Designing a minibinder against a bacterial NlpC/P60 domain-containing protein

Our target is a bacterial NlpC/P60 domain-containing protein, with this sequence: MTDFLRQLPLRFFEVPYEGSQIPAGDYGLGRGANCQRYAYAVLAYFGVVLPPFRSSDLWSDRVHTKKVEGGFEPLDLMLFGPNDSAYGAHVGLWTGQDGVLHLAKSVGVPAIWSLEQFAERPEYRRLIGAKRVRSLPGK

We start from this 72-residue minibinder: MSRRRRRRYTRRERRELLRRIRRYYRRRGEERQFRAIRRLFAGSEDELIEFLLDLIEEKMSPREFRRFLRGD

Predicted structure:
Amino acid sequence: MTDFLRQLPLRFFEVPYEGSQIPAGDYGLGRGANCQRYAYAVLAYFGVVLPPFRSSDLWSDRVHTKKVEGGFEPLDLMLFGPNDSAYGAHVGLWTGQDGVLHLAKSVGVPAIWSLEQFAERPEYRRLIGAKRVRSLPGK
Amino acid sequence: MSRRRRRRYTRRERRELLRRIRRYYRRRGEERQFRAIRRLFAGSEDELIEFLLDLIEEKMSPREFRRFLRGD
């Protein structure tokens, strides 16, 4: 769990941002991905397959995920936006060390940003919260 | 035991370690991997070095790794 970045194949660090590649039945990355598809593809690589939630459905979901109430853990789904609404929220994955693995249009390829780096941007300034998958990888 | 403690590096140390790390990946035909990981950690050279050293350590014996760190 804590070392998931070291376990990811190189292809996961070379995915171009593509806004039309939203979450779908498979989580292939060959045509790029938006932020949600990318995050769900990383989870799927580790054996956790989520429904193809858009951000507001992810936030309201209580079946496959739960709201994080304590500290963040690796692979927690972090939601960011300009305000508290989860609609259209940007999604990334907590790495375990003040870092969020994410794929954003403004960057174009995967990056790891600190929470401070997100807060510096109007589109991401609000950390809405985090969701934790209920069936974590069998570690 | 299996992993270095996280640490901060001087500017000289960063330059030296990154040179050795890049050469390691170049000799293996994997400079593409080095560039992708460097891009991932943009602005965080200490974290980049720690991550790459962890990956390299997994590929060699402890004796080989100590030699790599010393520049031998």

Every structure and every effect on binding that follows is a computer prediction, not a measurement.

We begin with Q33L + A36R + F65Y, which comes out far behind in the prediction. In the starting binder's second helix, Gln33 rests against the target's Leu10, and Ala36 just grazes target Leu10, Phe13 and Glu14. Binder Phe65 has no stable contact. The candidate cannot be placed reliably on the target. Perhaps a long, charged arginine suits that partly hydrophobic patch poorly, but three substitutions share the result.

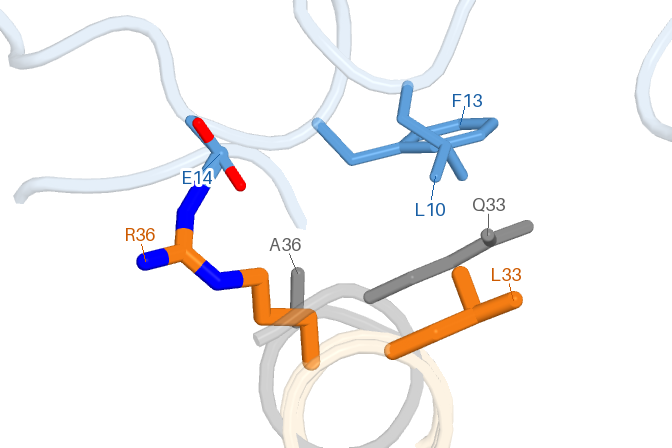
A36R and Q33L near target Leu10, Phe13 and Glu14, with old side chains in gray, new ones in orange and target residues in blue. Each close-up shows one of several predicted models, with close polar atoms joined by dashes; some don't hold up in repeat predictions, and the text doesn't count them.

Next is R39Y + D54N + L55D, a large predicted loss. Binder Arg39 lies against target Val109, while Asp54 and Leu55, in the third helix, meet target Arg6. Asparagine lacks the charge for Asp54's salt bridge, and aspartate lacks leucine's hydrophobic surface. With no dependable binding mode, we cannot tell which change matters.

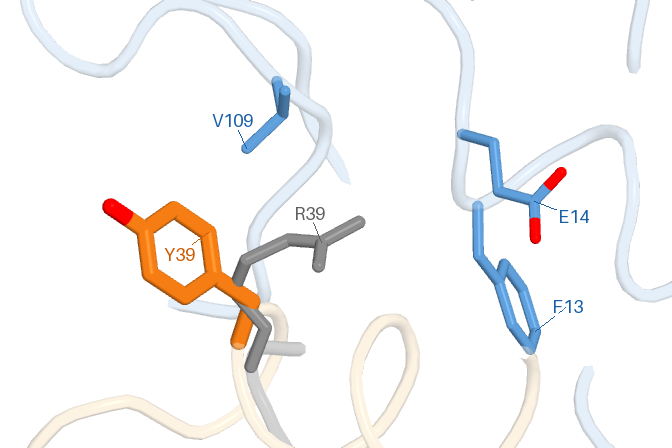
R39Y beside target Phe13, Glu14 and Val109.

R32H + L40V is inferior by the score. Binder Arg32 touches target Leu10 and forms a salt bridge with Glu14; the shorter, mostly uncharged histidine scarcely reaches Glu14. Binder Leu40 nestles among target Phe13, Pro110, Ala111 and Ile112, with a hydrogen bond between its backbone and that of Ile112. Valine keeps all of these. The binder shifts and picks up contacts through its Ala36, Ile37 and Phe51, which apparently do not offset the lost salt bridge or the smaller side chain.

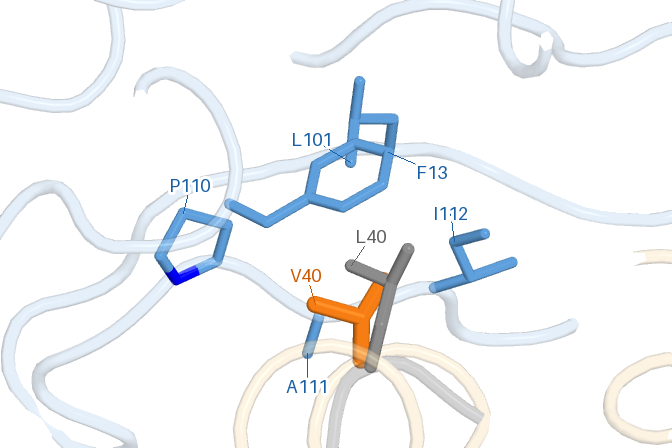
L40V among target Phe13, Leu101, Pro110, Ala111 and Ile112.

With A36G + L40M, the design is predicted to bind much more weakly, and its position becomes uncertain. Glycine removes the binder's small methyl group facing target Leu10, Phe13 and Glu14, and tends to loosen a helix. Methionine is hydrophobic but more flexible than leucine, and may fit less snugly against target Phe13 and Ile112.

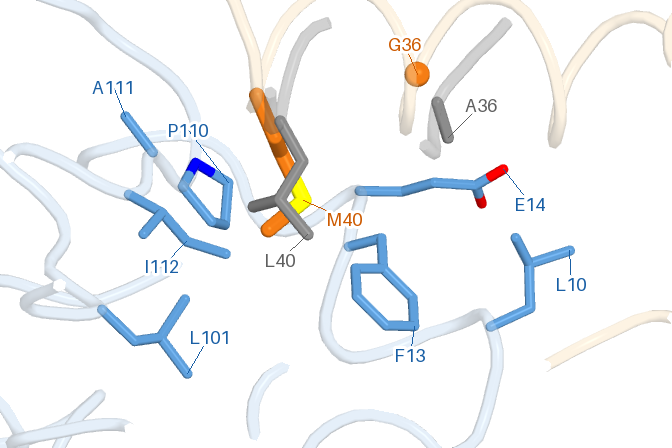
L40M and A36G with target Leu10, Phe13, Glu14 and Ile112.

R32L + I37L is predicted to be strongly deleterious. No convincing complex emerges. Binder Ile37 has no steady partner to lose, whereas leucine at 32 cannot form a salt bridge with target Glu14. That makes the missing charge a suspect, though it is not tested alone.

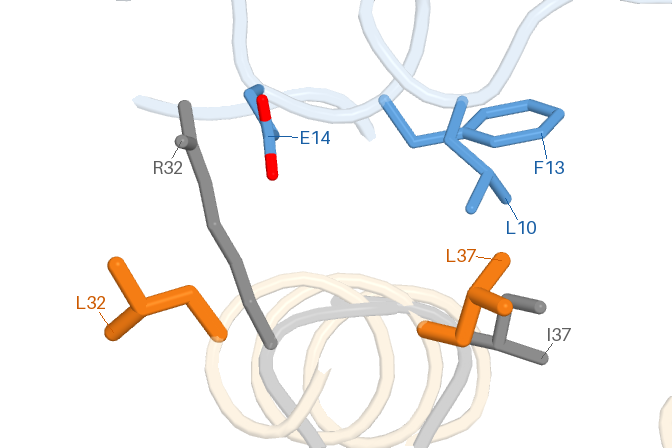
R32L and I37L near target Leu10, Phe13 and Glu14.

The candidate R3Y + R32L + F51K also falls far behind in the prediction. Binder Arg3 is a loop residue with no lasting contact. The salt bridge from position 32 is again removed, and binder Phe51, which leans on target Leu5 and Arg6, becomes lysine. A positive charge in place of a ring is plausibly unwelcome beside an arginine, but there is no trustworthy pose to check.

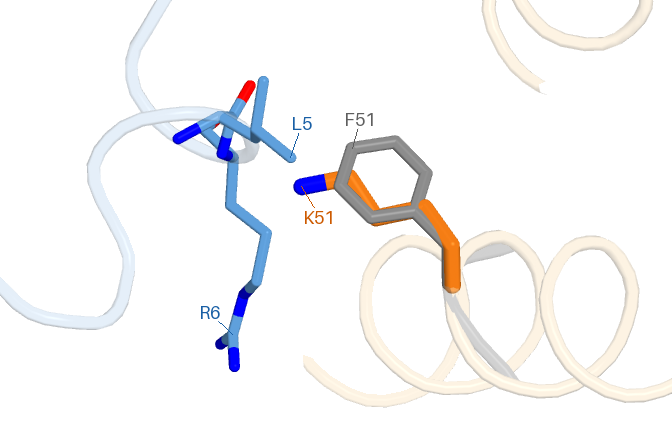
F51K, overlaid on the earlier design's pose, with target Leu5 and Arg6.

Q33R + A36R brings a large predicted loss and no settled placement. Both binder positions face target Leu10, and both now carry long, positive side chains. We might expect target Glu14 to welcome them, but crowding and repulsion from the binder's own Arg32 may outweigh that attraction.

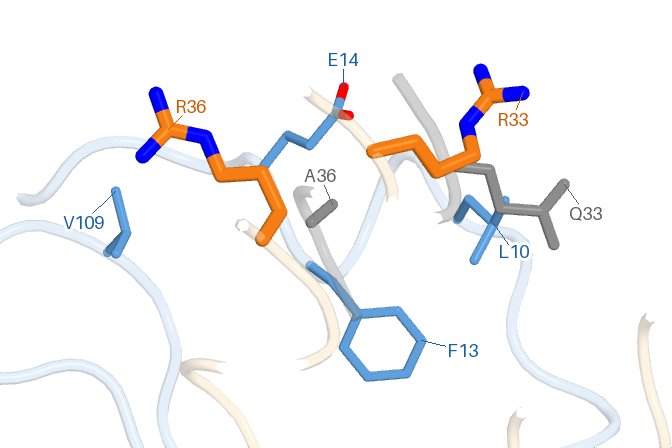
A36R and Q33R with target Leu10, Phe13, Glu14 and Val109.

Now A36E + F41R + E58T, which is markedly inferior by the score. On the binder, position 36 gains a negative charge near target Glu14, Phe41 gives up the ring that covers target Ile112, and position 58 loses the acid that pairs with target Arg6. Any of these could explain why the model finds no reliable complex.

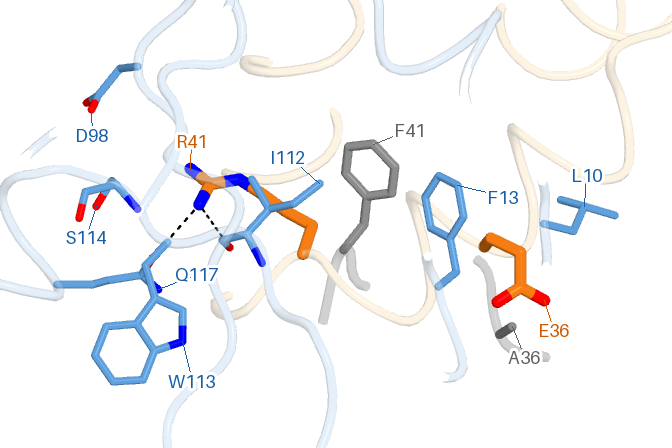
F41R and A36E with target Leu10, Phe13, Asp98 and Ile112.

R6V + L40Y is predicted to bind far more weakly. The binder's own Arg6 only brushes target Gln97, so attention falls on binder position 40. Tyrosine's broad ring and hydroxyl may not fit where leucine sits among target Phe13, Pro110, Ala111 and Ile112, although the pose is too uncertain to show it.

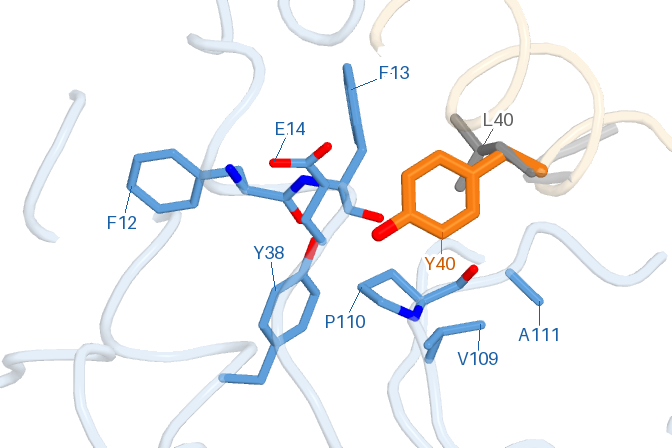
L40Y, superimposed on the earlier design's pose, with target Phe13, Val109, Pro110 and Ala111.

For L40Y + D54S + E58R, the prediction is again a heavy loss, without a well-defined complex. Besides the same tyrosine, this candidate removes both binder acids that pair with target Arg6 and puts a like charge at 58. Repulsion there could compound a poor fit at 40.

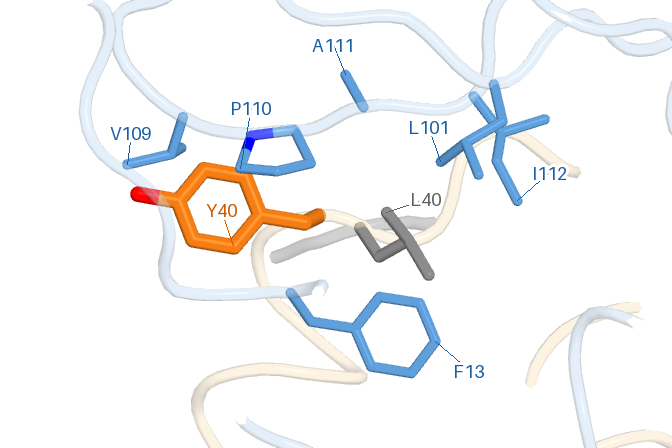
L40Y, placed on the earlier design's pose, with target Phe13, Leu101, Pro110 and Ile112.

R3K + A36M + F41Y comes out far behind in the prediction. Here we do have a complex to inspect. Binder Lys3 stays clear of the target, Met36 presses on target Leu10 and Glu14 where alanine hardly reached, and Tyr41 meets target Ile112 as phenylalanine did. These contacts do not explain the loss.

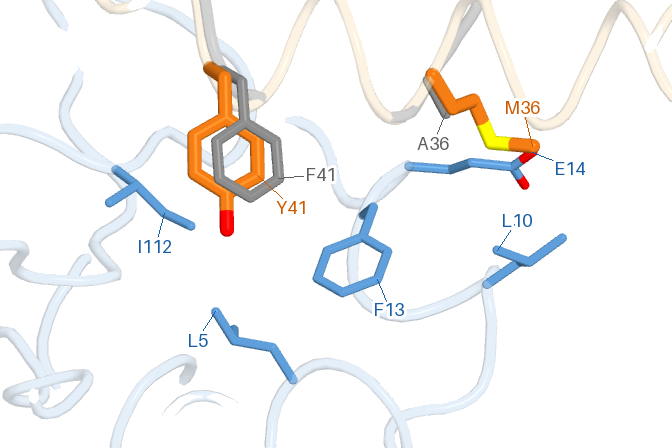
A36M and F41Y with target Leu5, Leu10, Phe13, Glu14 and Ile112.

A36S + L55D is predicted to be roughly neutral. Binder Ser36 adds a hydrogen bond to target Glu14, while Asp55 makes only a glancing contact with target Arg6, despite their opposite charges. The effects may cancel, or both may be small. Evidently L55D, which we saw earlier, need not disrupt the complex. The starting sequence remains our working design.

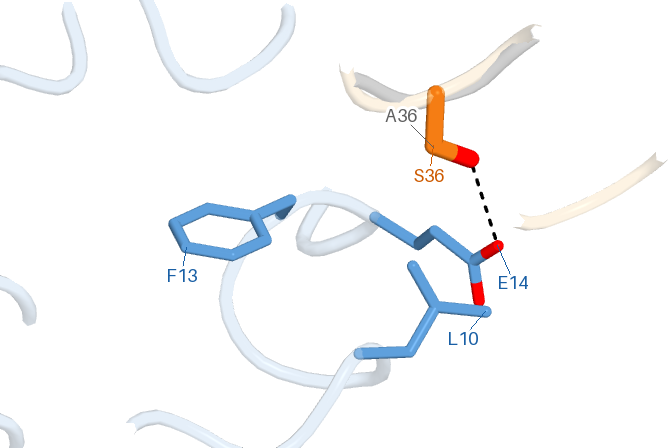
A36S near target Leu10, Phe13 and Glu14.

A36I + I37Y comes out ahead in the prediction. Binder Ile36 now sits firmly against target Leu10, Phe13 and Glu14, and Tyr37 reaches Leu10 and Phe13 from a position that had no steady contact. A compact, branched side chain and an aromatic ring probably cover this hydrophobic patch more fully, though we cannot divide the credit. Both substitutions enter the working design.

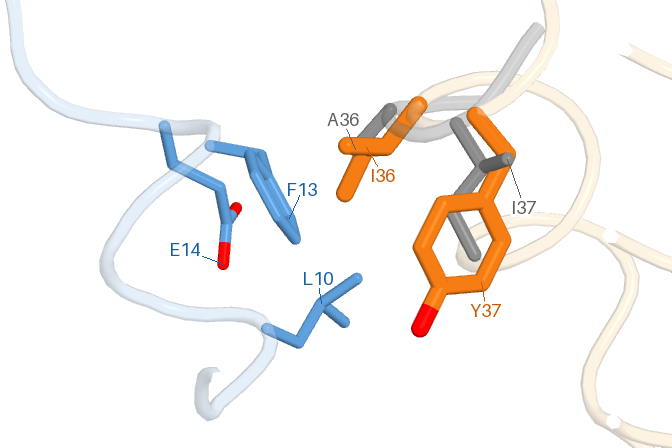
A36I and I37Y with target Leu10, Phe13 and Glu14.

On that background, I36N + L55V is predicted to be strongly deleterious, leaving the binder's placement in doubt. Asparagine puts a polar amide where binder Ile36 covered target Leu10 and Phe13, and valine shortens the side chain against target Arg6. Since position 55 has tolerated aspartate, losing the isoleucine seems the likelier cause.

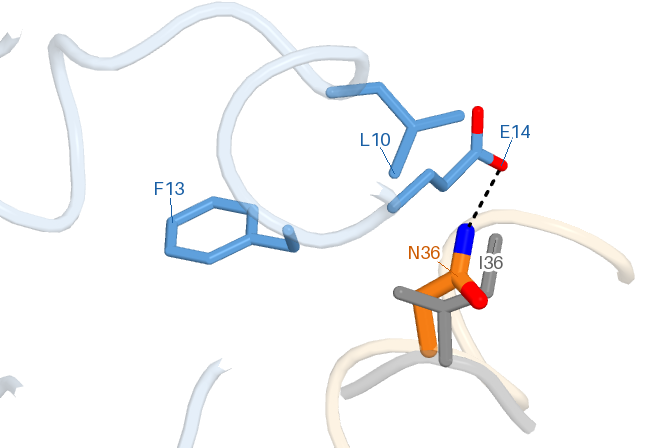
I36N beside target Leu10, Phe13 and Glu14.

A42P + S44M + E47Q is superior by the score. Binder positions 42 and 44, in the loop after the second helix, previously had no consistent contacts. Pro42 now lies on target Ala111, and its backbone hydrogen-bonds to target Gln117. Met44 reaches target Ile112 and Trp113, while Gln47 gives up glutamate's faint contact with target Gln97 and Asp98. Proline may steady the loop as methionine adds hydrophobic contact, and removing a negative charge near Asp98 could also help. We carry all three into the working design.

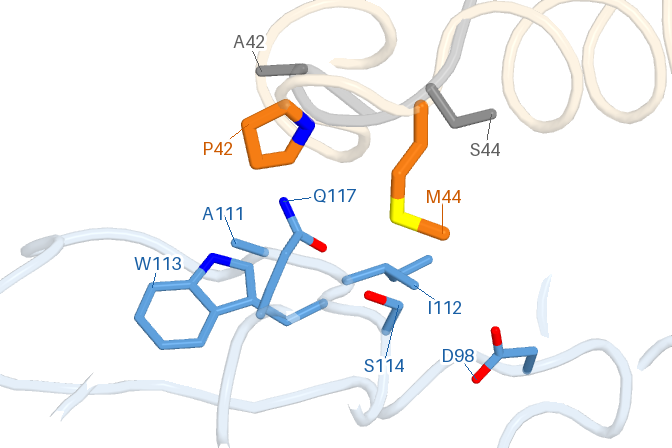
S44M and A42P with target Ala111, Ile112, Trp113 and Gln117.

Q33E + D54G + L55I comes out about level in the prediction. Binder Glu33 still meets target Leu10, and Ile55 still meets target Arg6. Gly54 nearly loses touch with Arg6, but in this working design Asp54 already lacks its original salt bridge, which may explain the small cost. We keep the working design unchanged.

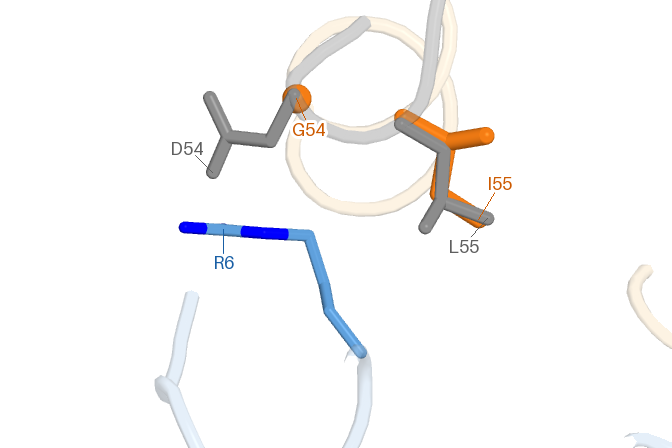
D54G and L55I beside target Arg6.

The best design overall therefore carries A36I + I37Y + A42P + S44M + E47Q. It is far superior to the start by the score, and its interface is modelled with confidence.

Here is its sequence: MSRRRRRRYTRRERRELLRRIRRYYRRRGEERQFRIYRRLFPGMEDQLIEFLLDLIEEKMSPREFRRFLRGD

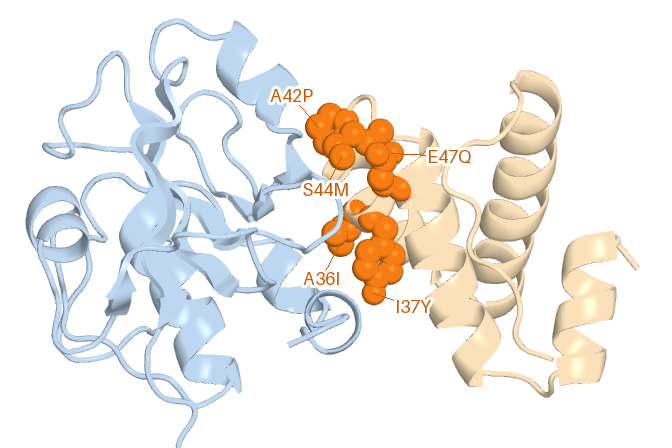
The whole final complex, with the target in pale blue, the binder in pale orange and side chains that differ from the start as orange spheres.

So what does this target want? The predictions favor hydrophobic cover over its Leu10 and Phe13, supplied by isoleucine at binder position 36 together with tyrosine at 37. They favor keeping binder Leu40, with its backbone bond to target Ile112, flanked by Arg39 on target Val109 and Phe41 on Ile112. Proline at 42 and methionine at 44 extend the interface to target Ala111, Trp113 and Gln117. Around this center, the predictions favor opposite charges, with binder Arg32 at target Glu14 and binder Glu58 at target Arg6, alongside binder Phe51 on target Leu5 and Arg6. Binder positions 33, 54 and 55 appear more forgiving.

Because substitutions always came in groups, the cautions are tentative. The predictions argue against replacing binder Leu40 or Arg32, against positive charges facing target Arg6, and against charged residues, glycine, asparagine or methionine at binder position 36.